# Side-chain swaps in a minibinder against the flagellar secretion chaperone FliS

Target, FliS from Endozoicomonas: MANSAAVNAYSKVQGGIAAEVATPQKLVQLLFSALMKDLHQARGFMERKQRREKAQCIDKALDILITLNSSIDMQAGGEISANLRALYQYCMQGLIQSNAQDDTNKLEEVIGLMGEIKSAWDAISDGSEVTDEKS

Starting binder, 94 residues: RRRRFRRPFRRFRRIFRRHFSNSSDFRLADILLDIADDDDFDASDEEIFAAFGTLFALADPELAEIVAFYFELFEDDPDAVEEFGDALEEFFEQ

Predicted starting complex, target first:
């Protein structure tokens, strides 16, 4: 009983519940969620011409992109890593341009690109949710 | 809106930066603290605690069992988050 309970609890933390909550994939999901929140807020502030609030949101988004770029080994390897690195760098440059020039088209482009990456990441992390797809 | 564990999360960020200052991952600790301080961010205290634990276990695999133990304890013990901080400090004192 005691050994079974301890093994079960350890398994839940190492390979069960803890793995679903405290995994590199979940950490990266949290970063993408924070990134998308900052980008959507920046778009809203840009539309309302609230430049200081917009700049604050873009600065936060840049910090997250820098972090995603520097921790890319947690996300992918090989040729995919090089493609992701190039994408993150492109988006960082796009946000700098968008912030400096109030360029709504560039901000929308970054939102679209990062949204696609987040969706792909969520699908990998949540493969069991495929059953909700229409047949 | 109301974070129960702001002081422990700030402590985790401080411990991480102190002991992994040459890691490019120090920004991760800062970002997690910013998320914890953002009352409007849609993440539970459990998710934020788990993210910090993952960060430490990735930075030093010897911490994996400590992280696993305190994740298990979190569901039943409101002191688990602060006790994790104590365990981290003890780990790094040696």
């Amino acid at each position: 009983m005691a050994n079974s309970a301890a093994v079960n609890a350890y398994s839940k933390v190492q390979g069960g519940i803890a793995a679903e909550v405290a995994t590199p994939q979940k950490l990266v999901q949290l970063l993408f969620s924070a990134l998308m929140k900052d980008l959507h807020q920046a778009r809203g502030f840009m539309e309302r011409k609230q430049r200081r609030e917009k700049a604050q949101c873009i600065d936060k988004a840049l910090d997250i992109l820098i972090t995603l770029n520097s921790s890319i080994d947690m996300q992918a390897g090989g040729e995919i890593s090089a493609n992701l690195r190039a994408l993150y760098q492109y988006c960082m440059q796009g946000l700098i341009q968008s912030n400096a020039q109030d360029d709504t088209n560039k901000l929308e482009e970054v939102i679209g690109l990062m949204g696609e990456i987040k969706s792909a990441w969520d699908a990998i992390s949540d493969g069991s949710e495929v059953t909700d797809e229409k047949s | 809106r109301r974070r129960r564990f702001r002081r422990p999360f700030r402590r985790f960020r401080r411990i991480f930066r102190r002991h992994f200052s040459n890691s490019s991952d120090f920004r991760l600790a800062d970002i997690l603290l910013d998320i914890a301080d953002d009352d409007d961010f849609d993440a539970s205290d459990e998710e934020i605690f788990a993210a910090f634990g993952t960060l430490f276990a990735l930075a030093d695999p010897e911490l994996a069992e400590i992280v696993a133990f305190y994740f298990e304890l979190f569901e039943d013990d409101p002191d688990a988050v602060e006790e994790f901080g104590d365990a981290l400090e003890e780990f790094f004192e040696q």

The site was mostly helical. Target Leu27, Leu30, Leu31, Ala34 and Ile64 formed a hydrophobic surface, accompanied by charged Lys37 and Asp63 and a short loop at Ala22 and Thr23. The binder met it with its second, third and fourth helices and the loop following the second.

Nothing was measured experimentally: all structures and binding effects were computational predictions. Each round was compared with the parent sequence, the best design up to that point. Residues below belong to the binder unless marked as the target's.

## Round 1: arginine in place of Phe41, asparagine in place of Ala68

Predicted affinity following these swaps fell sharply relative to the parent sequence. Phe41, in the loop, had rested on target Leu30, Ser33 and Ala34, and Ala68, in the fourth helix, on target Val13. The variant could not be placed reliably. Both swaps put polar groups against largely nonpolar surface, a plausible cause, and neither was kept.

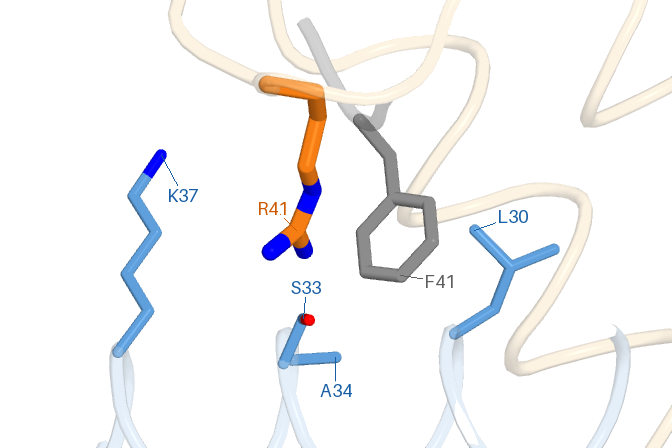
Arginine (orange) in place of Phe41 (gray), with target Leu30, Ser33, Ala34 and Lys37 in blue. The close-ups each come from a single predicted structure, whose polar contacts are dashed; the text follows the consensus of the predictions, so the two can differ.

## Round 2: glycine in place of Arg27, tyrosine in place of Thr54, isoleucine in place of Ala64

Modelled binding under these swaps was severely impaired. Arg27, in the second helix, had formed a salt bridge with target Asp63 and lain against target Ile66; glycine did neither and may also have loosened the helix. Tyr54, in the third helix, kept threonine's contacts with target Pro24 and Leu27 and added Thr23, while position 64 stayed off the interface. The binder shifted and Glu47 paired with target Lys26, evidently without making up the loss.

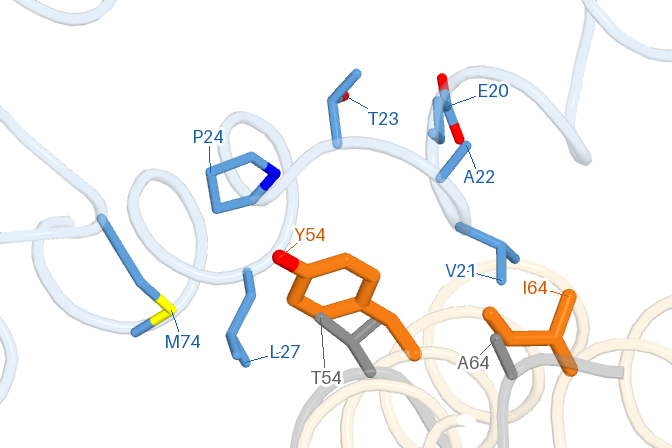
Tyrosine in place of Thr54 and isoleucine in place of Ala64, with target Ala22, Thr23, Pro24 and Leu27.

## Round 3: valine in place of Asp40, tryptophan in place of Ala50

The computed result of this pair was poorer binding. Val40 gave up aspartate's faint contact with target Lys37. Ala50, in the third helix, had fitted against target Val21 and Ala22, whereas tryptophan met target Ala22 and Lys26. Leu28 and Leu32 lost target Leu27, and Leu58 lost target Met74, suggesting that the large ring propped the surfaces apart.

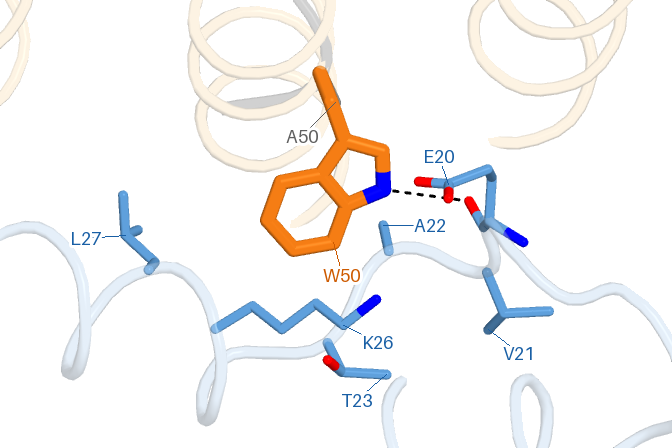
Tryptophan in place of Ala50 near target Val21, Ala22 and Lys26, with the old binder overlaid on the new pose.

## Round 4: tyrosine in place of Thr54, glutamate in place of Ala68, tryptophan in place of Tyr70

With these swaps, binding was predicted to worsen. Tyr54 spread beyond target Pro24 and Leu27 to Ala22, Thr23 and Met74. Glu68 exchanged alanine's packing on target Val13 for a glancing contact with target Ala9, and position 70 made no lasting contact either way. Tyrosine's wider footprint did not secure a gain, although its own effect was not isolated.

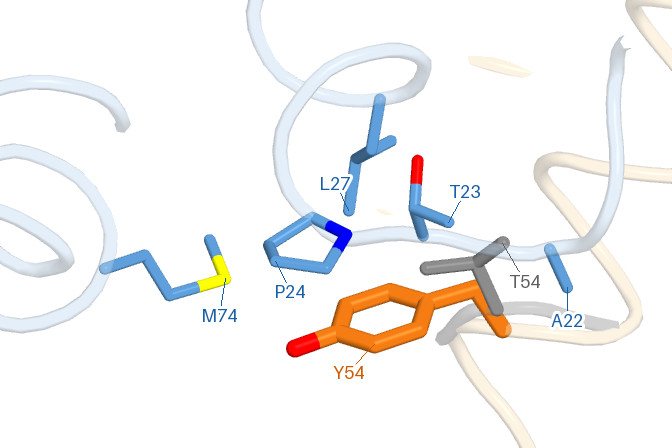
Tyrosine in place of Thr54, with target Ala22, Thr23, Pro24, Leu27 and Met74.

## Round 5: valine in place of Phe71

Predicted affinity following this swap increased. Phe71, in the fourth helix, had leaned on target Val13, while valine only grazed target Val21. The contacts did not explain the gain, though a smaller side chain may have let the helix settle more comfortably. This variant became the parent sequence.

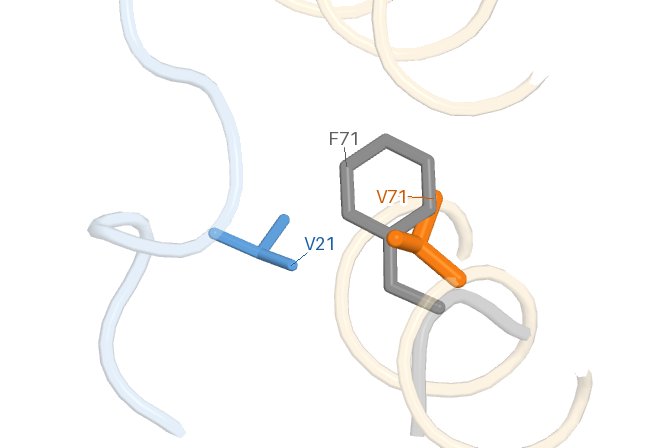
Valine in place of Phe71 near target Val21, with the old binder overlaid on the new pose.

## Round 6: alanine in place of Leu32, leucine in place of Asp40, tryptophan in place of Phe41

Binding under these swaps was heavily impaired in the model. In the parent sequence, Leu32 of the second helix covered target Leu27, Asp40 brushed target Lys37, and Phe41 lay on target Ser33 and Ala34. No dependable complex emerged for the variant. Alanine may have left a hydrophobic gap, or tryptophan may have crowded the loop.

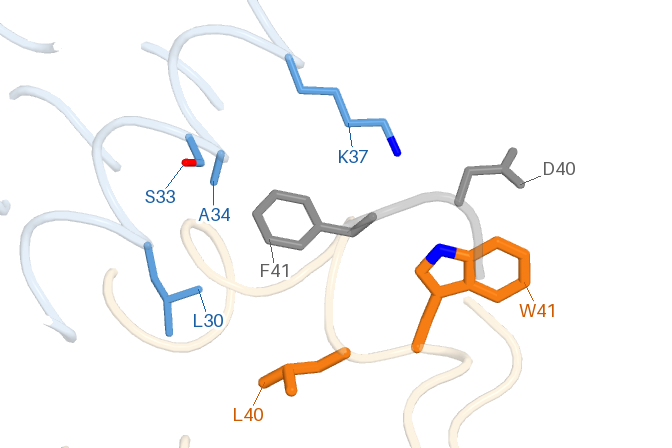
Tryptophan in place of Phe41 and leucine in place of Asp40, overlaid on the earlier pose near target Leu30, Ser33, Ala34 and Lys37.

## Round 7: tyrosine in place of Ile31, valine in place of Ala43, phenylalanine in place of Tyr70

The predicted outcome of these swaps was much poorer binding. Ile31, in the second helix, had nestled among target Leu31, Ile64 and Thr67. Ala43 had only skimmed target Leu30, and Tyr70 had no stable contact. The variant's placement was uncertain, perhaps because a long, hydroxyl-tipped ring did not fit the space isoleucine had filled.

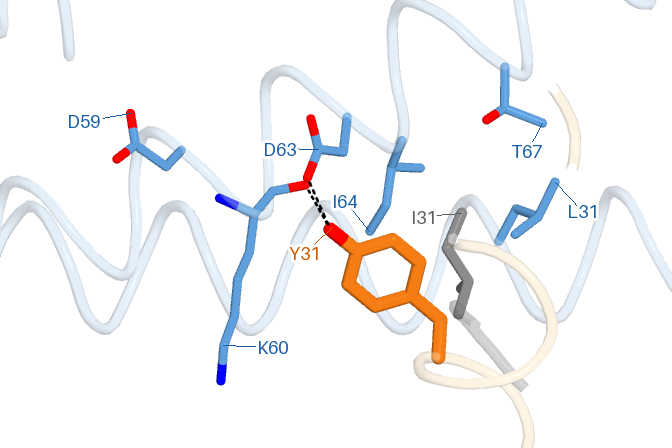
Tyrosine in place of Ile31, with target Leu31, Asp63, Ile64 and Thr67.

## Round 8: valine in place of Ile35, histidine in place of Phe41

For this pair, modelled binding worsened greatly. Ile35, in the second helix, and Phe41 had both pressed on target Ala34, with Phe41 also covering target Ser33. The variant found no convincing position. Valine is shorter and histidine more polar, so together they probably weakened the hydrophobic cover of this patch.

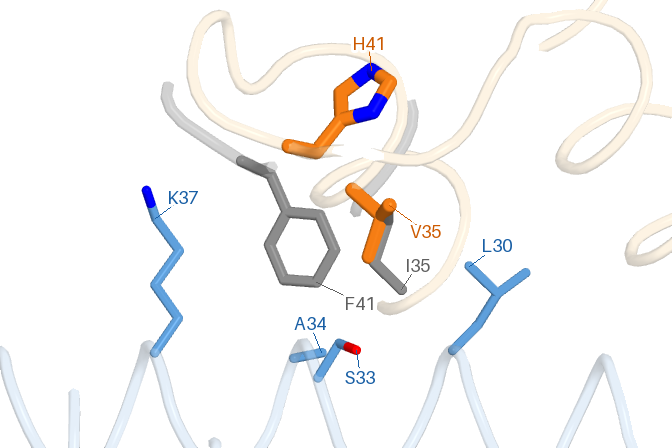
Histidine in place of Phe41 and valine in place of Ile35, with target Leu30, Ser33, Ala34 and Lys37.

## Round 9: glutamine in place of Ala68

Predicted affinity following this swap was roughly maintained. Ala68 had by then only grazed target Ala18, and glutamine, in a shifted pose, lightly touched target Ala19, Glu20 and Ala22. The position appeared peripheral enough to accept a polar side chain without benefiting from it. The parent sequence was retained.

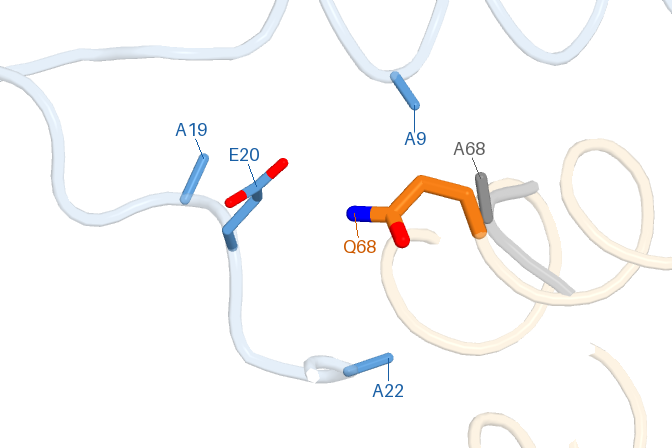
Glutamine in place of Ala68 near target Ala19, Glu20 and Ala22, with the old binder overlaid on the new pose.

## Round 10: valine in place of Ile35, serine in place of Asp38, glutamine in place of Ala57

Computed binding under these swaps was strongly impaired. Ile35 had packed against target Ala34, and Asp38, in the loop, had formed a salt bridge with target Lys37; Ala57 had no persistent contact. The variant lacked a reliable binding mode. Shortening the hydrophobic side chain and removing the charge could each have contributed.

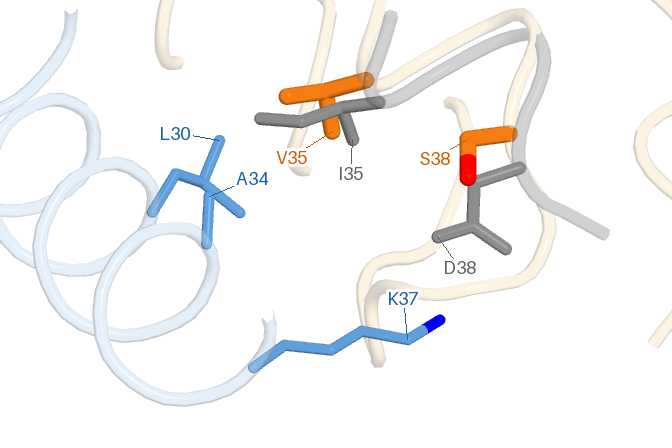
Valine in place of Ile35 and serine in place of Asp38, overlaid on the earlier pose near target Leu30, Ala34 and Lys37.

## Round 11: tyrosine in place of Ile31, leucine in place of Ile66

The prediction for this pair was far poorer binding. Ile31 had sat against target Leu31, Ile64 and Thr67, whereas Ile66, in the fourth helix, lay outside the interface. As in round 7, the complex could not be modelled with confidence. Tyr31 was common to both rounds and was the likelier cause, although it was never tested alone.

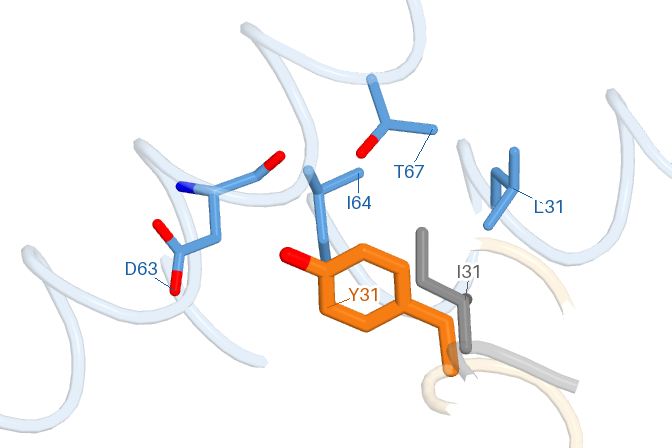
Tyrosine in place of Ile31, beside target Leu31, Asp63, Ile64 and Thr67.

## Round 12: tyrosine in place of Arg27

With this single swap, binding was expected to worsen. Tyrosine kept neither the salt bridge to target Asp63 nor the packing on target Ile66. Ile31 also lost target Leu31, though Phe41 gained target Lys37. A flexible, positively charged side chain apparently suited this spot beside an acidic residue better than a neutral ring.

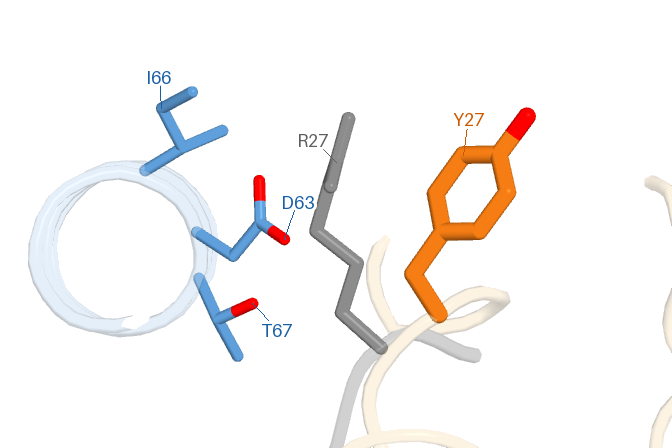
Tyrosine in place of Arg27, with target Asp63, Ile66 and Thr67.

## Round 13: glutamate in place of Ser24, asparagine in place of Asp40

Predicted affinity following these swaps increased. Ser24, in the second helix, had made no steady contact, but the longer glutamate reached target Ser70. Asn40 brushed target Lys37 much as aspartate had. The binder shifted, with Phe41 gaining target Lys37 and Ile31 losing target Leu31. The added contacts may have helped, and both swaps entered the parent sequence.

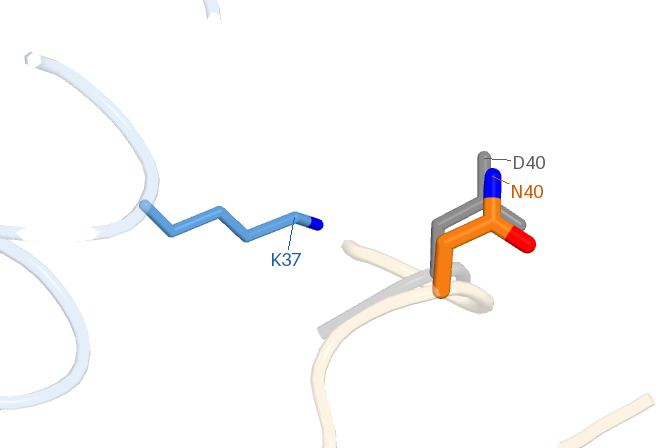
Asparagine in place of Asp40 near target Lys37, with the old binder overlaid on the new pose.

## Round 14: aspartate in place of Glu24, leucine in place of Phe26, alanine in place of Glu75

Modelled binding under these swaps was improved. Asp24 held the contact with target Ser70 using a shorter side chain, while positions 26 and 75 stayed clear of the target before and after. The pose shifted, bringing Ile31 against target Asp63. The contacts did not single out a cause, and all three swaps were carried forward.

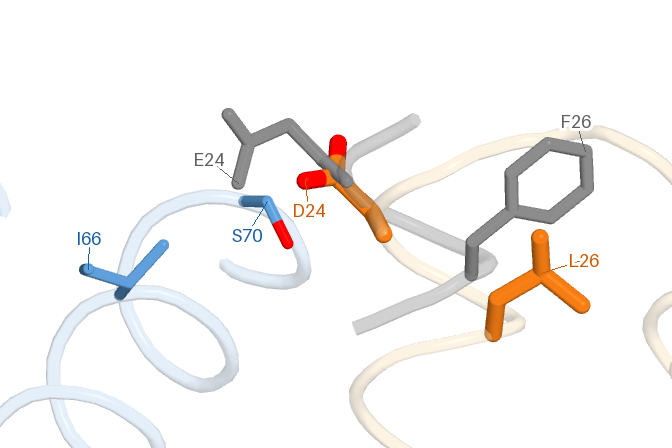
Aspartate in place of Glu24 and leucine in place of Phe26, with target Ile66 and Ser70.

## Round 15: tryptophan in place of Asp38, histidine in place of Asn40

The computed result of this pair was much poorer binding. In the parent sequence, Asp38 held target Lys37 through a salt bridge and Asn40 through a backbone hydrogen bond. Tryptophan instead lay across target Ala34, Lys37 and Asp38, histidine scarcely reached the lysine, and Leu58 lost target Met74. Added bulk seemed a poor substitute for the polar interactions.

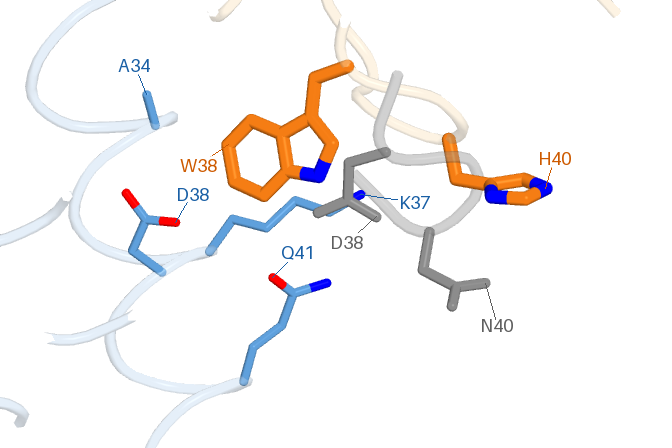
Tryptophan in place of Asp38 and histidine in place of Asn40, with target Ala34, Lys37, Asp38 and Gln41.

## Round 16: proline in place of Phe41

With this swap, predicted binding worsened sharply. Phe41 had spanned target Leu30, Ser33, Ala34 and Lys37, and proline held none of them. The binder moved, Asp24 losing target Ser70 and Leu28 losing target Leu31 and Thr67. Arg27 regained its salt bridge with target Asp63, and Asp42 and Glu47 met target Lys37 and Leu30, respectively, but these did not compensate. The ring appeared to anchor the loop, whose backbone proline may also have distorted.

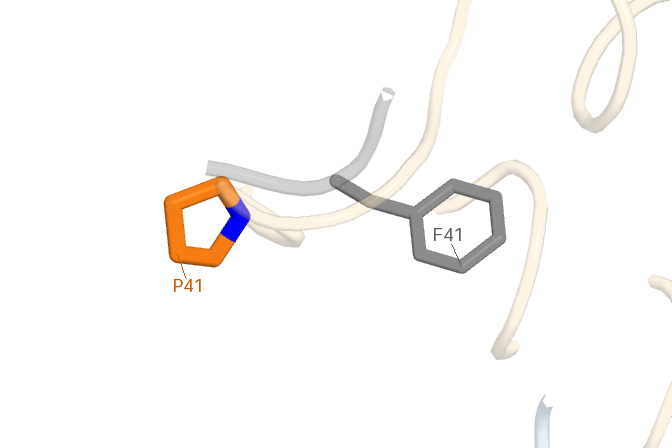
Proline in place of Phe41, with the old binder overlaid on the new pose.

## The resulting design

The best design came from round 14 and was predicted to bind far better than the start, with a confidently modelled interface. It carried Asp24, Leu26, Asn40, Val71 and Ala75.

Final binder: RRRRFRRPFRRFRRIFRRHFSNSDDLRLADILLDIADDDNFDASDEEIFAAFGTLFALADPELAEIVAFYVELFADDPDAVEEFGDALEEFFEQ

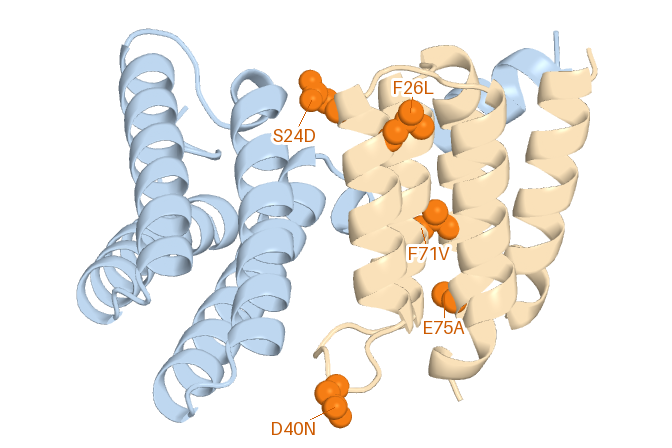
The final complex, with the target pale blue, the binder pale orange and side chains differing from the start as orange spheres.

## What the predictions favored

The predictions favored a closely fitted hydrophobic center, with aliphatic Leu28, Ile31, Leu32 and Ile35 covering target Leu27, Leu30, Leu31, Ala34, Ile64 and Thr67. Phe41 extended this cover, and every variant that replaced it fared far worse. Compact Ala50 and Thr54 suited the surface around target Ala22, to whose backbone Thr54 was hydrogen bonded, while Leu58 met target Met74. In the fourth helix, valine was preferred to phenylalanine at position 71 and finally rested on target Ala22, with Glu72 against target Ile17.

Around this center, the models favored polar residues: acidic Asp38 and hydrogen-bonding Asn40 at target Lys37, an acidic residue at position 24 beside target Ser70, and Arg27 along target Asp63 and Ile66, although the final model showed packing there rather than a salt bridge.

The swaps to avoid, on these predictions, were replacing Phe41 or Arg27, shortening Leu32 or Ile35, removing the charge of Asp38, and placing large aromatic rings at positions 31, 50 or 54. Only replacements of Phe41 and Arg27 were tested singly, so the other cautions remained inferences from combined swaps.